Reading an antibody interface against a DUF2188 protein

The starting design is an antibody Fv modeled against a DUF2188 domain-containing protein from Amycolatopsis. Structures and binding outcomes alike are computed predictions, not measurements.

Target: MAEGDVHTYYEDGLWKNRVEGGRRASNTSPRRVDAVLAGRQIARKRRVGHFVHTPEGEVETERDFRPRRTER

Starting design: VH: QVHLVQSGAEVKKPGASVKVSCKASGYISTNYFLHWVRQAPGQRLEWMGWINIGNGDTRYSQKFQDRVTITRDTSASTAYMELSSLRSEDTAVYYCALANIFSSGQAMDIWGQGTMVTVSS VL: DIVMTQSPDSLAVSLGERATINCKSSQNLSYEGSRRNYLAWYQQKPGQPPKLLFYWASNRASGVPDRFSGSGSGTDFTLTISSLQAEDVAVYYCHQSLRSPRTFGGGTKVEIK

Computed backbone of the complex, before any changes:
């Protein structure tokens, strides 16, 4: 399920974090690295996916902190 | 519900340009890419590029980079694709499609009806 | 460019029988450290635009019947129709959205035998 995933994205001169599903994380920074680190912390604690977008909106990287199912 | 309605069929001569419109009915948030995808008769779908509805940034397939321009008019809820220096192999149906930037793997889940462009001498 | 290769090119299946469509990508369709594959499936009926069936390889789009399933990971993906219905006659395309240019497979035409 992608519900609750965290997205780090660029808008209006600031890097921001939001949670997929309509709730917005209130992290903003003029620096990409700071927003990415904040977004990663949120996703890790919530055990969800973390998507980092280019300024144009494409997914650039993804980290997956969701609980693993039993591997086969 | 968002629907995409495209402009009507076009017949063009080689060397001309065509501009296809794609109008959204209903509300569109700024969190979308609008893609242009074409399909020549009997051929596979071919991605041409997208525009970020929210900020106007574009990305083009290298194949079309020199000939395609994608634009938008946010007040009219309309996007445009202009293809210049037309050749007979540009004969195709041209589709617009929406993909949410933040969900569903950015898959194209809303499609226009398609616009046939025929290039013949 | 990521090349998407579908097989077979066409498939004739009796009503109620299973149809299986394969898609291979020339590169892994996931980011390092991710379990998500940027692979979608589309259905296209004659004279109509494509319709999204699956995203992230196996996530069902709204309104897609249960007889459809998507599976696979990495470079190998499968779309299955467990019990073919008359309305399933269409061309099916896989599509990758990991890298530009976004690319489609060659399509698999499904017909009733």
């Amino acid at each position: 399920m992608a519900e609750g995933d965290v997205h780090t994205y660029y808008e209006d001169g600031l890097w921001k974090n939001r949670v997929e599903g309509g709730r917005r994380a209130s992290n903003t920074s003029p620096r990409r690295v700071d927003a990415v680190l904040a977004g990663r912390q949120i996703a890790r604690k919530r055990r969800v996916g973390h998507f980092v977008h280019t300024p144009e909106g494409e997914v650039e990287t993804e980290r997956d902190f969701r609980p693993r199912r039993t591997e086969r | 519900q968002v629907h995409l309605v495209q402009s009507g069929a076009e017949v063009k001569k080689p060397g001309a340009s065509v501009k296809v419109s794609c109008k959204a009915s209903g509300y569109i948030s700024t969190n979308y890419f609008l893609h242009w995808v074409r399909q020549a008769p009997g051929q596979r779908l071919e991605w041409m590029g997208w525009i970020n509805i929210g900020n106007g940034d574009t990305r083009y397939s290298q194949k079309f980079q020199d000939r395609v321009t994608i634009t938008r008019d946010t007040s009219a809820s309309t996007a445009y694709m202009e293809l210049s220096s037309l050749r007979s192999e540009d004969t195709a149906v041209y589709y617009c499609a929406l993909a949410n930037i933040f969900s569903s793997g950015q898959a194209m889940d809303i499609w226009g009806q398609g616009t046939m462009v025929t290039v013949s001498s | 460019d990521i090349v998407m290769t579908q097989s077979p090119d066409s498939l004739a299946v009796s009503l109620g029988e299973r149809a299986t469509i394969n898609c291979k990508s020339s590169q892994n369709l996931s980011y390092e450290g991710s379990r998500r594959n940027y692979l979608a499936w589309y259905q296209q009926k004659p004279g109509q635009p494509p319709k999204l069936l699956f995203y992230w390889a196996s996530n069902r789009a709204s309104g897609v019947p249960d007889r459809f399933s998507g599976s696979g990971s990495g470079t190998d993906f499968t779309l299955t129709i467990s019990s073919l219905q008359a309305e399933d006659v269409a061309v099916y395309y896989c599509h990758q959205s990991l890298r530009s240019p976004r690319t489609f497979g060659g399509g698999t035409k499904v017909e009733i035998k």

HC and LC mark heavy- and light-chain residues, numbered sequentially along each chain; unmarked residues are the target's. HC F102 lies against H7, Y9, R18 and H53 on the target's strands. CDR-H1 and CDR-H2 meet the loop at E56 to E58, while CDR-L1 follows the stretch from V59 to R68. Each round modifies the template, the best design so far.

Round 1. Is predicted binding stronger or weaker with HC R to L at position 59, HC F to N at position 102 and LC R to L at position 36?

Result: Much weaker. In the template, HC R59 forms a salt bridge with E58, LC R36 pairs with D5 and E62, and HC F102 covers the patch around Y9. The substitutions remove those charges and the aromatic ring together. The variant cannot be placed reliably, so their separate effects are unknown.

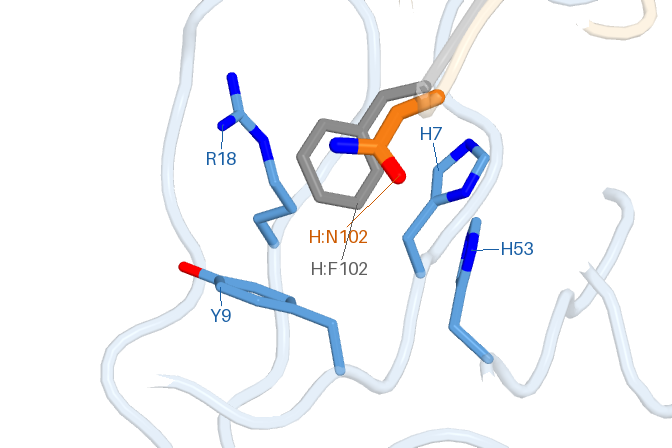
HC F to N at position 102, laid onto the template's pose near H7, Y9, R18 and H53, with the old side chain gray, the new one orange and target residues blue. The close-ups each come from a single predicted structure, whose polar contacts are dashed; some don't hold up in repeat predictions, and the text doesn't count them.

Round 2. Is predicted affinity gained or lost with HC R to N at position 59, HC S to T at position 104 and LC R to K at position 35?

Result: Much is lost, and the pose is uncertain. HC R59 pairs with E58 in the template, and HC S104 only grazes E20. LC R35 bridges to D64 and hydrogen-bonds to the backbone of R66 and P67, a network that lysine may struggle to reproduce despite its charge.

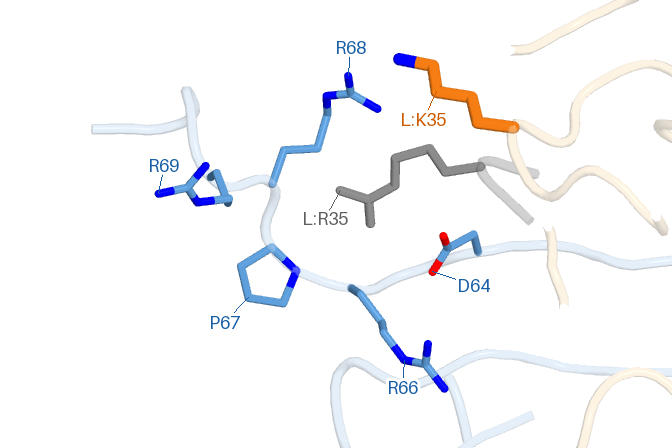
LC R to K at position 35, near D64, R66, P67 and R68.

Round 3. Does HC I to V at position 101 retain, exceed or fall short of the template's predicted binding?

Result: It retains it. Both side chains rest against G57 from CDR-H3, so isoleucine's extra carbon appears to add little. The template keeps isoleucine.

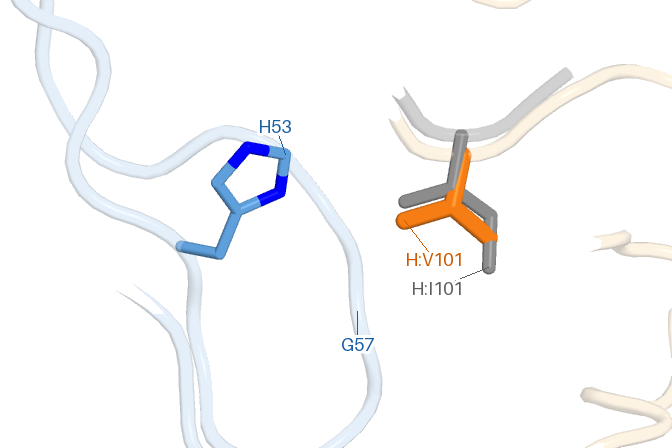
HC I to V at position 101, near H53 and G57.

Round 4. What binding outcome is expected from HC F to M at position 102, HC S to Y at position 103 and LC W to V at position 56?

Result: Likely much impaired, with no dependable pose. The rings that meet the Y9 patch (HC F102) and F51 (LC W56) disappear, while a bulky tyrosine replaces a serine at the edge of E20. Lost packing or crowding could be responsible.

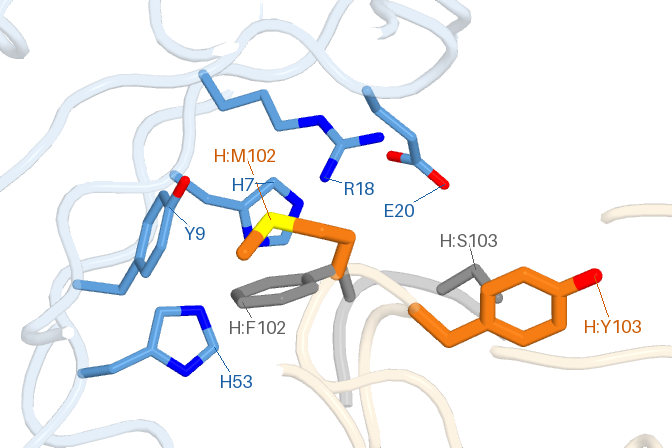
HC F to M at position 102 and S to Y at position 103, near H7, Y9, R18, E20 and H53.

Round 5. Is LC Y to L at position 38 deleterious to predicted binding?

Result: No, it is about neutral. Leucine cannot make this CDR-L1 tyrosine's hydrogen bond to E62, which seems dispensable here, perhaps because E62 has other partners. Meanwhile, HC W50 replaces LC S100 in hydrogen-bonding to E58. The template keeps tyrosine.

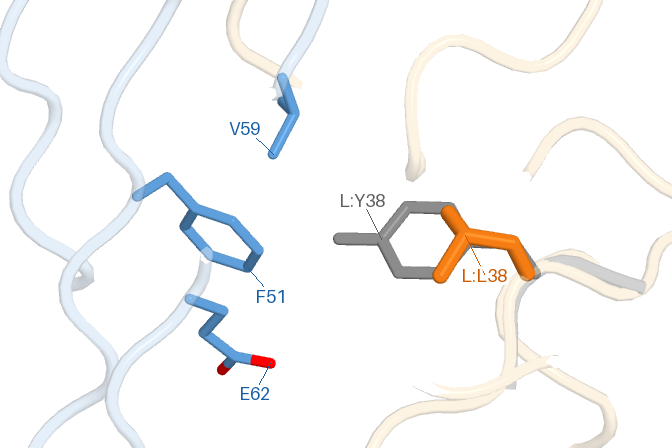
LC Y to L at position 38, near F51, V59 and E62.

Round 6. In which direction does LC Y to R at position 31 shift predicted affinity?

Result: Upward, and this variant becomes the template. The CDR-L1 arginine keeps the hydrogen bond to the V59 backbone and still lies against V59 and E62. Packing with E60 and T61 is lost, as is that between LC R36 and E62. The contacts alone do not explain the gain, though a positive charge plausibly suits this acidic stretch.

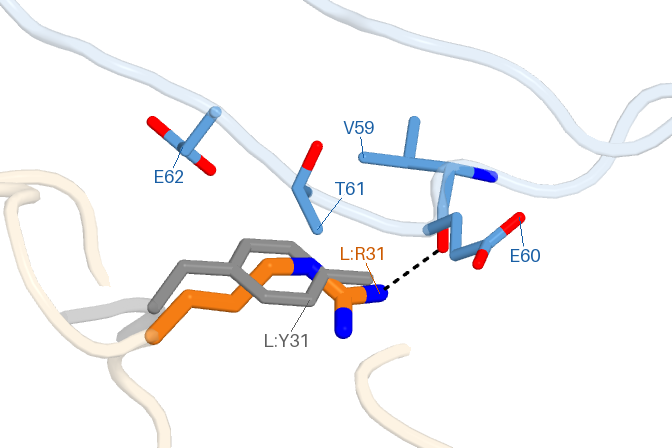
LC Y to R at position 31, near V59, E60, T61 and E62.

Round 7. Is predicted binding stronger or weaker with HC N to G at position 31, HC Q to R at position 106 and LC R to G at position 35?

Result: Much weaker, and no trustworthy pose emerges. HC N31 only brushes R18 in the template, but HC Q106 touches M1 and bonds to the G57 backbone, where arginine may fit poorly. Glycine at LC 35 leaves no side chain to reach D64.

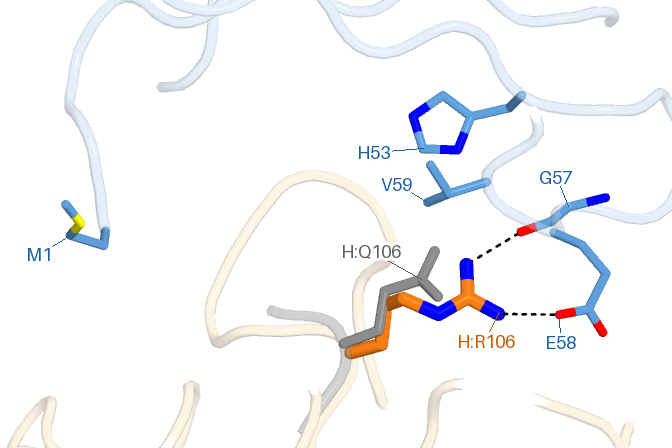
HC Q to R at position 106, near M1, G57, E58 and V59.

Round 8. Is predicted affinity gained or lost with HC F to E at position 33, LC G to Y at position 33 and LC R to N at position 102?

Result: Much is lost, and the placement is unresolved. HC F33 rests on G57 and E58, where a glutamate could be repelled. Tyrosine adds bulk where LC G33 skims E62 to D64, and asparagine removes a positive charge at the edge of E58. Any of these could contribute.

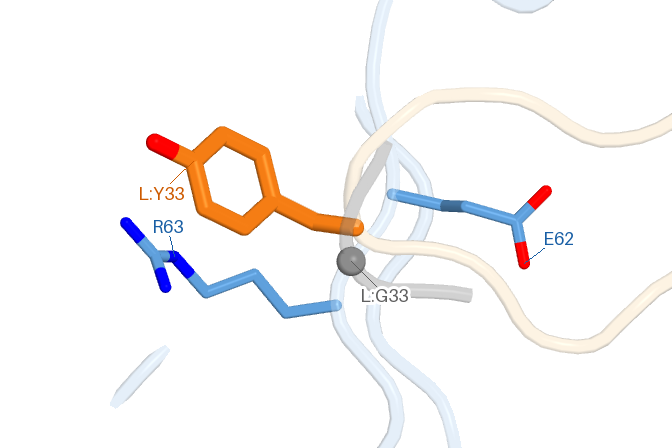
LC G to Y at position 33, laid onto the template's pose near E62 and R63.

Round 9. Do HC F to L at position 102, LC R to S at position 36 and LC Y to R at position 38 together retain, exceed or fall short of the template's predicted binding?

Result: They fall short. HC L102 keeps the backbone hydrogen bond to H7 and most of the packing, but no longer reaches H53. LC S36 gives up the D5 salt bridge and the contact with F51. A salt bridge from LC R38 to E62 and new HC hydrogen bonds to E11 and E20 apparently do not compensate.

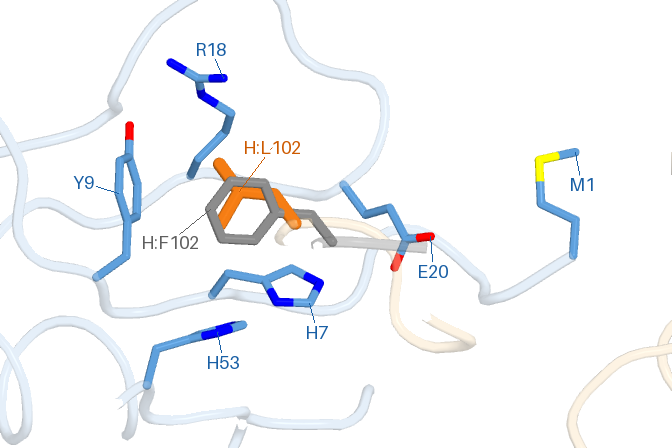
HC F to L at position 102, near H7, Y9, R18 and H53.

Round 10. What binding outcome is expected from HC T to I at position 30?

Result: Likely comparable to the template. Either residue only brushes E11 from CDR-H1, so the added hydrophobic bulk seems to find little to bury. Threonine stays.

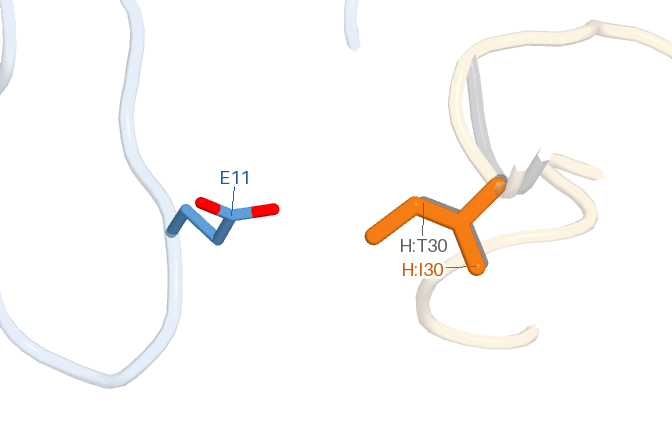
HC T to I at position 30, near E11.

Round 11. Are HC F to M at position 33, HC S to V at position 103 and LC W to P at position 56 deleterious to predicted binding?

Result: Yes, severely, and the pose is in doubt. The rings against G57 and E58 (HC F33) and against M1 and F51 (LC W56) are removed, and proline may distort CDR-L2. HC S103 has only glancing contact with M1 and E20 in the template.

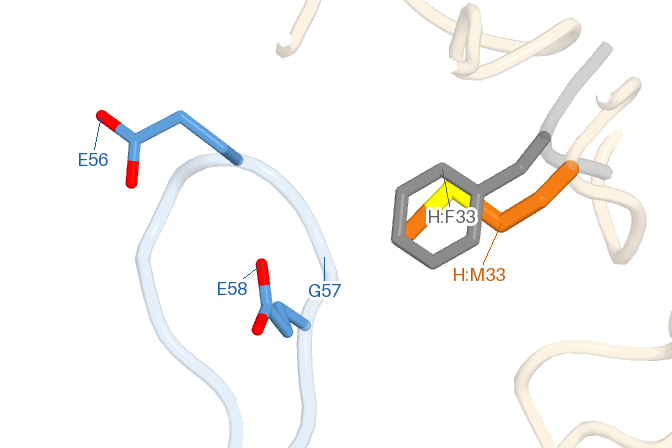
HC F to M at position 33, near E56, G57 and E58.

Round 12. In which direction do HC D to Y at position 57, LC W to M at position 56 and LC R to K at position 102 shift predicted affinity?

Result: Upward, and all three are carried forward. In CDR-H2, tyrosine removes a negative charge beside E56 and lies against P55 and E56. In CDR-L3, lysine forms a salt bridge with E58, which arginine only grazed in the template. These gains may outweigh the lost bond from HC Q106 to G57 and the reduced packing at LC 56, where methionine just reaches M1. No one substitution can be credited.

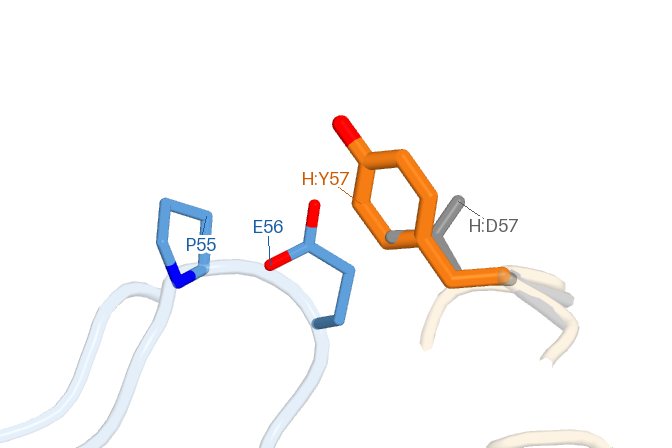
HC D to Y at position 57, near P55 and E56.

Round 13. Is predicted binding stronger or weaker with HC F to Y at position 102, LC S to R at position 34 and LC R to K at position 35?

Result: Much weaker. HC Y102 preserves phenylalanine's contacts, so suspicion falls on CDR-L1. LC R34 loses serine's hydrogen bond to E62 and brings a positive charge close to R68. LC K35 loses the D64 salt bridge and the backbone bonds to R66 and P67.

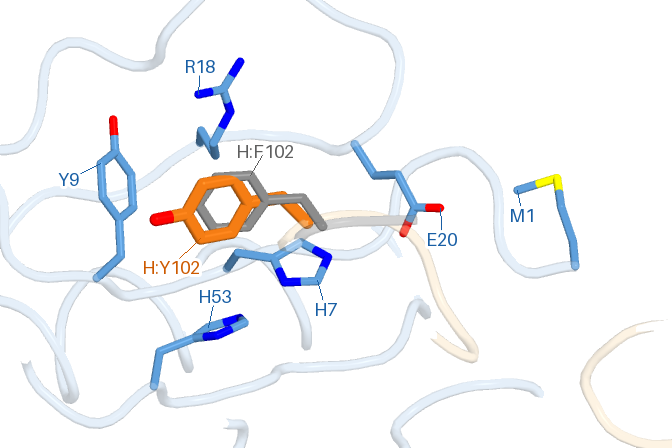
HC F to Y at position 102, near H7, Y9, R18 and H53.

Round 14. Is predicted affinity gained or lost with HC G to N at position 54, HC R to Y at position 59 and LC R to N at position 36?

Result: It is gained, and all three enter the template. HC N54 gives CDR-H2 a hydrogen bond to E11 that glycine lacked, while HC Y59 surrenders the E58 salt bridge. LC N36 trades salt bridges with D5 and D64 for a hydrogen bond to E62, and removes a like charge near R66. LC R31 now bridges to E62, and LC S100 bonds to E58. Neither replaced arginine appears essential here, perhaps because other residues engage these glutamates.

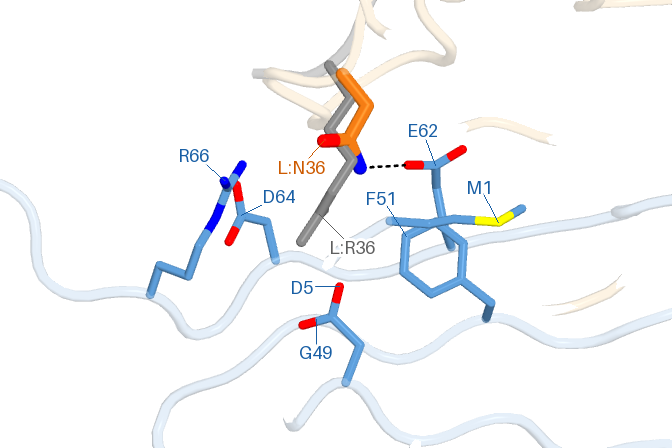
LC R to N at position 36, near D5, F51, E62, D64 and R66.

Round 15. Do HC N to D at position 54, HC I to S at position 101 and LC Y to A at position 55 together retain, exceed or fall short of the template's predicted binding?

Result: They fall far short. HC D54 replaces the hydrogen bond to E11 with a like charge, a plausible penalty. HC S101 keeps only a light touch on H53, losing those on M1 and G57. LC 55, in the framework, makes no lasting target contact before or after, so any effect there is probably indirect.

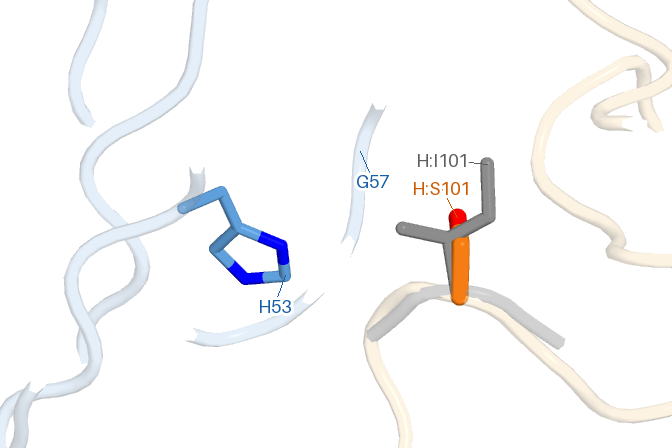
HC I to S at position 101, near H53 and G57.

Round 16. What binding outcome is expected from HC F to L at position 33, HC N to S at position 52 and LC R to F at position 35?

Result: Likely much impaired. HC S52 keeps the bond to the E56 backbone, but HC L33 loses the packing against G57 and E58. LC F35 can neither pair with D64 nor bond to the R66 and P67 backbone. These losses likely outweigh the new contacts formed elsewhere.

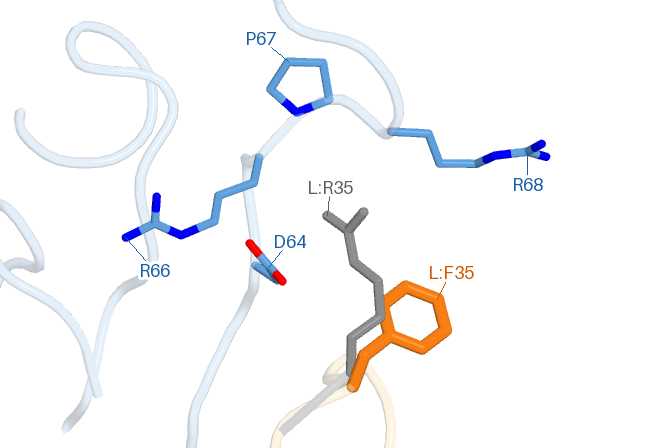
LC R to F at position 35, near D64, R66, P67 and R68.

The best design comes from round 14 and combines the substitutions of rounds 6, 12 and 14. It has a confidently modeled interface and is predicted to bind far better than the start.

Final design: VH: QVHLVQSGAEVKKPGASVKVSCKASGYISTNYFLHWVRQAPGQRLEWMGWININNGYTYYSQKFQDRVTITRDTSASTAYMELSSLRSEDTAVYYCALANIFSSGQAMDIWGQGTMVTVSS VL: DIVMTQSPDSLAVSLGERATINCKSSQNLSREGSRNNYLAWYQQKPGQPPKLLFYMASNRASGVPDRFSGSGSGTDFTLTISSLQAEDVAVYYCHQSLRSPKTFGGGTKVEIK

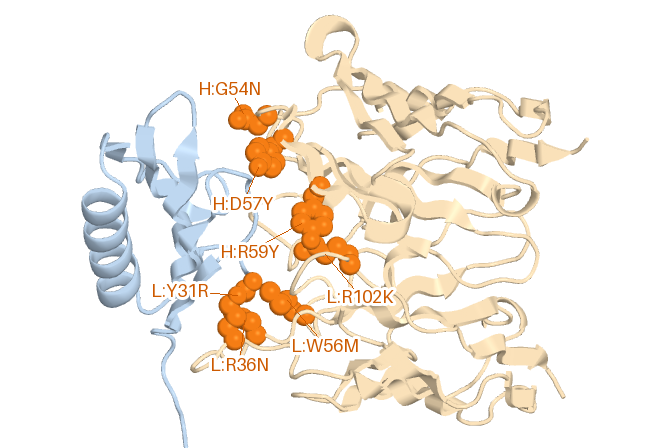
The whole final complex, with the target pale blue, the binder pale orange and side chains that differ from the start as orange spheres.

The predictions favor phenylalanine at HC 33 against G57 and E58, an aromatic ring at HC 102 over H7, Y9, R18 and H53, and arginine at LC 35 for D64 and the backbone beyond it. Every variant that changes one of these fares worse, though always with other substitutions present.

They also favor positive or hydrogen-bonding partners for the target's glutamates: LC R31, LC S34 and LC N36 around E62, LC K102 at E58 and HC N54 at E11, with an uncharged HC Y57 beside E56. Only LC R31 shows its predicted benefit in isolation. HC 30, HC 101 and LC 38 tolerate the single substitutions tried. The patterns suggest avoiding acidic side chains near E11, E56 and E58, extra positive charge near R66 and R68, and lysine as a stand-in for LC R35.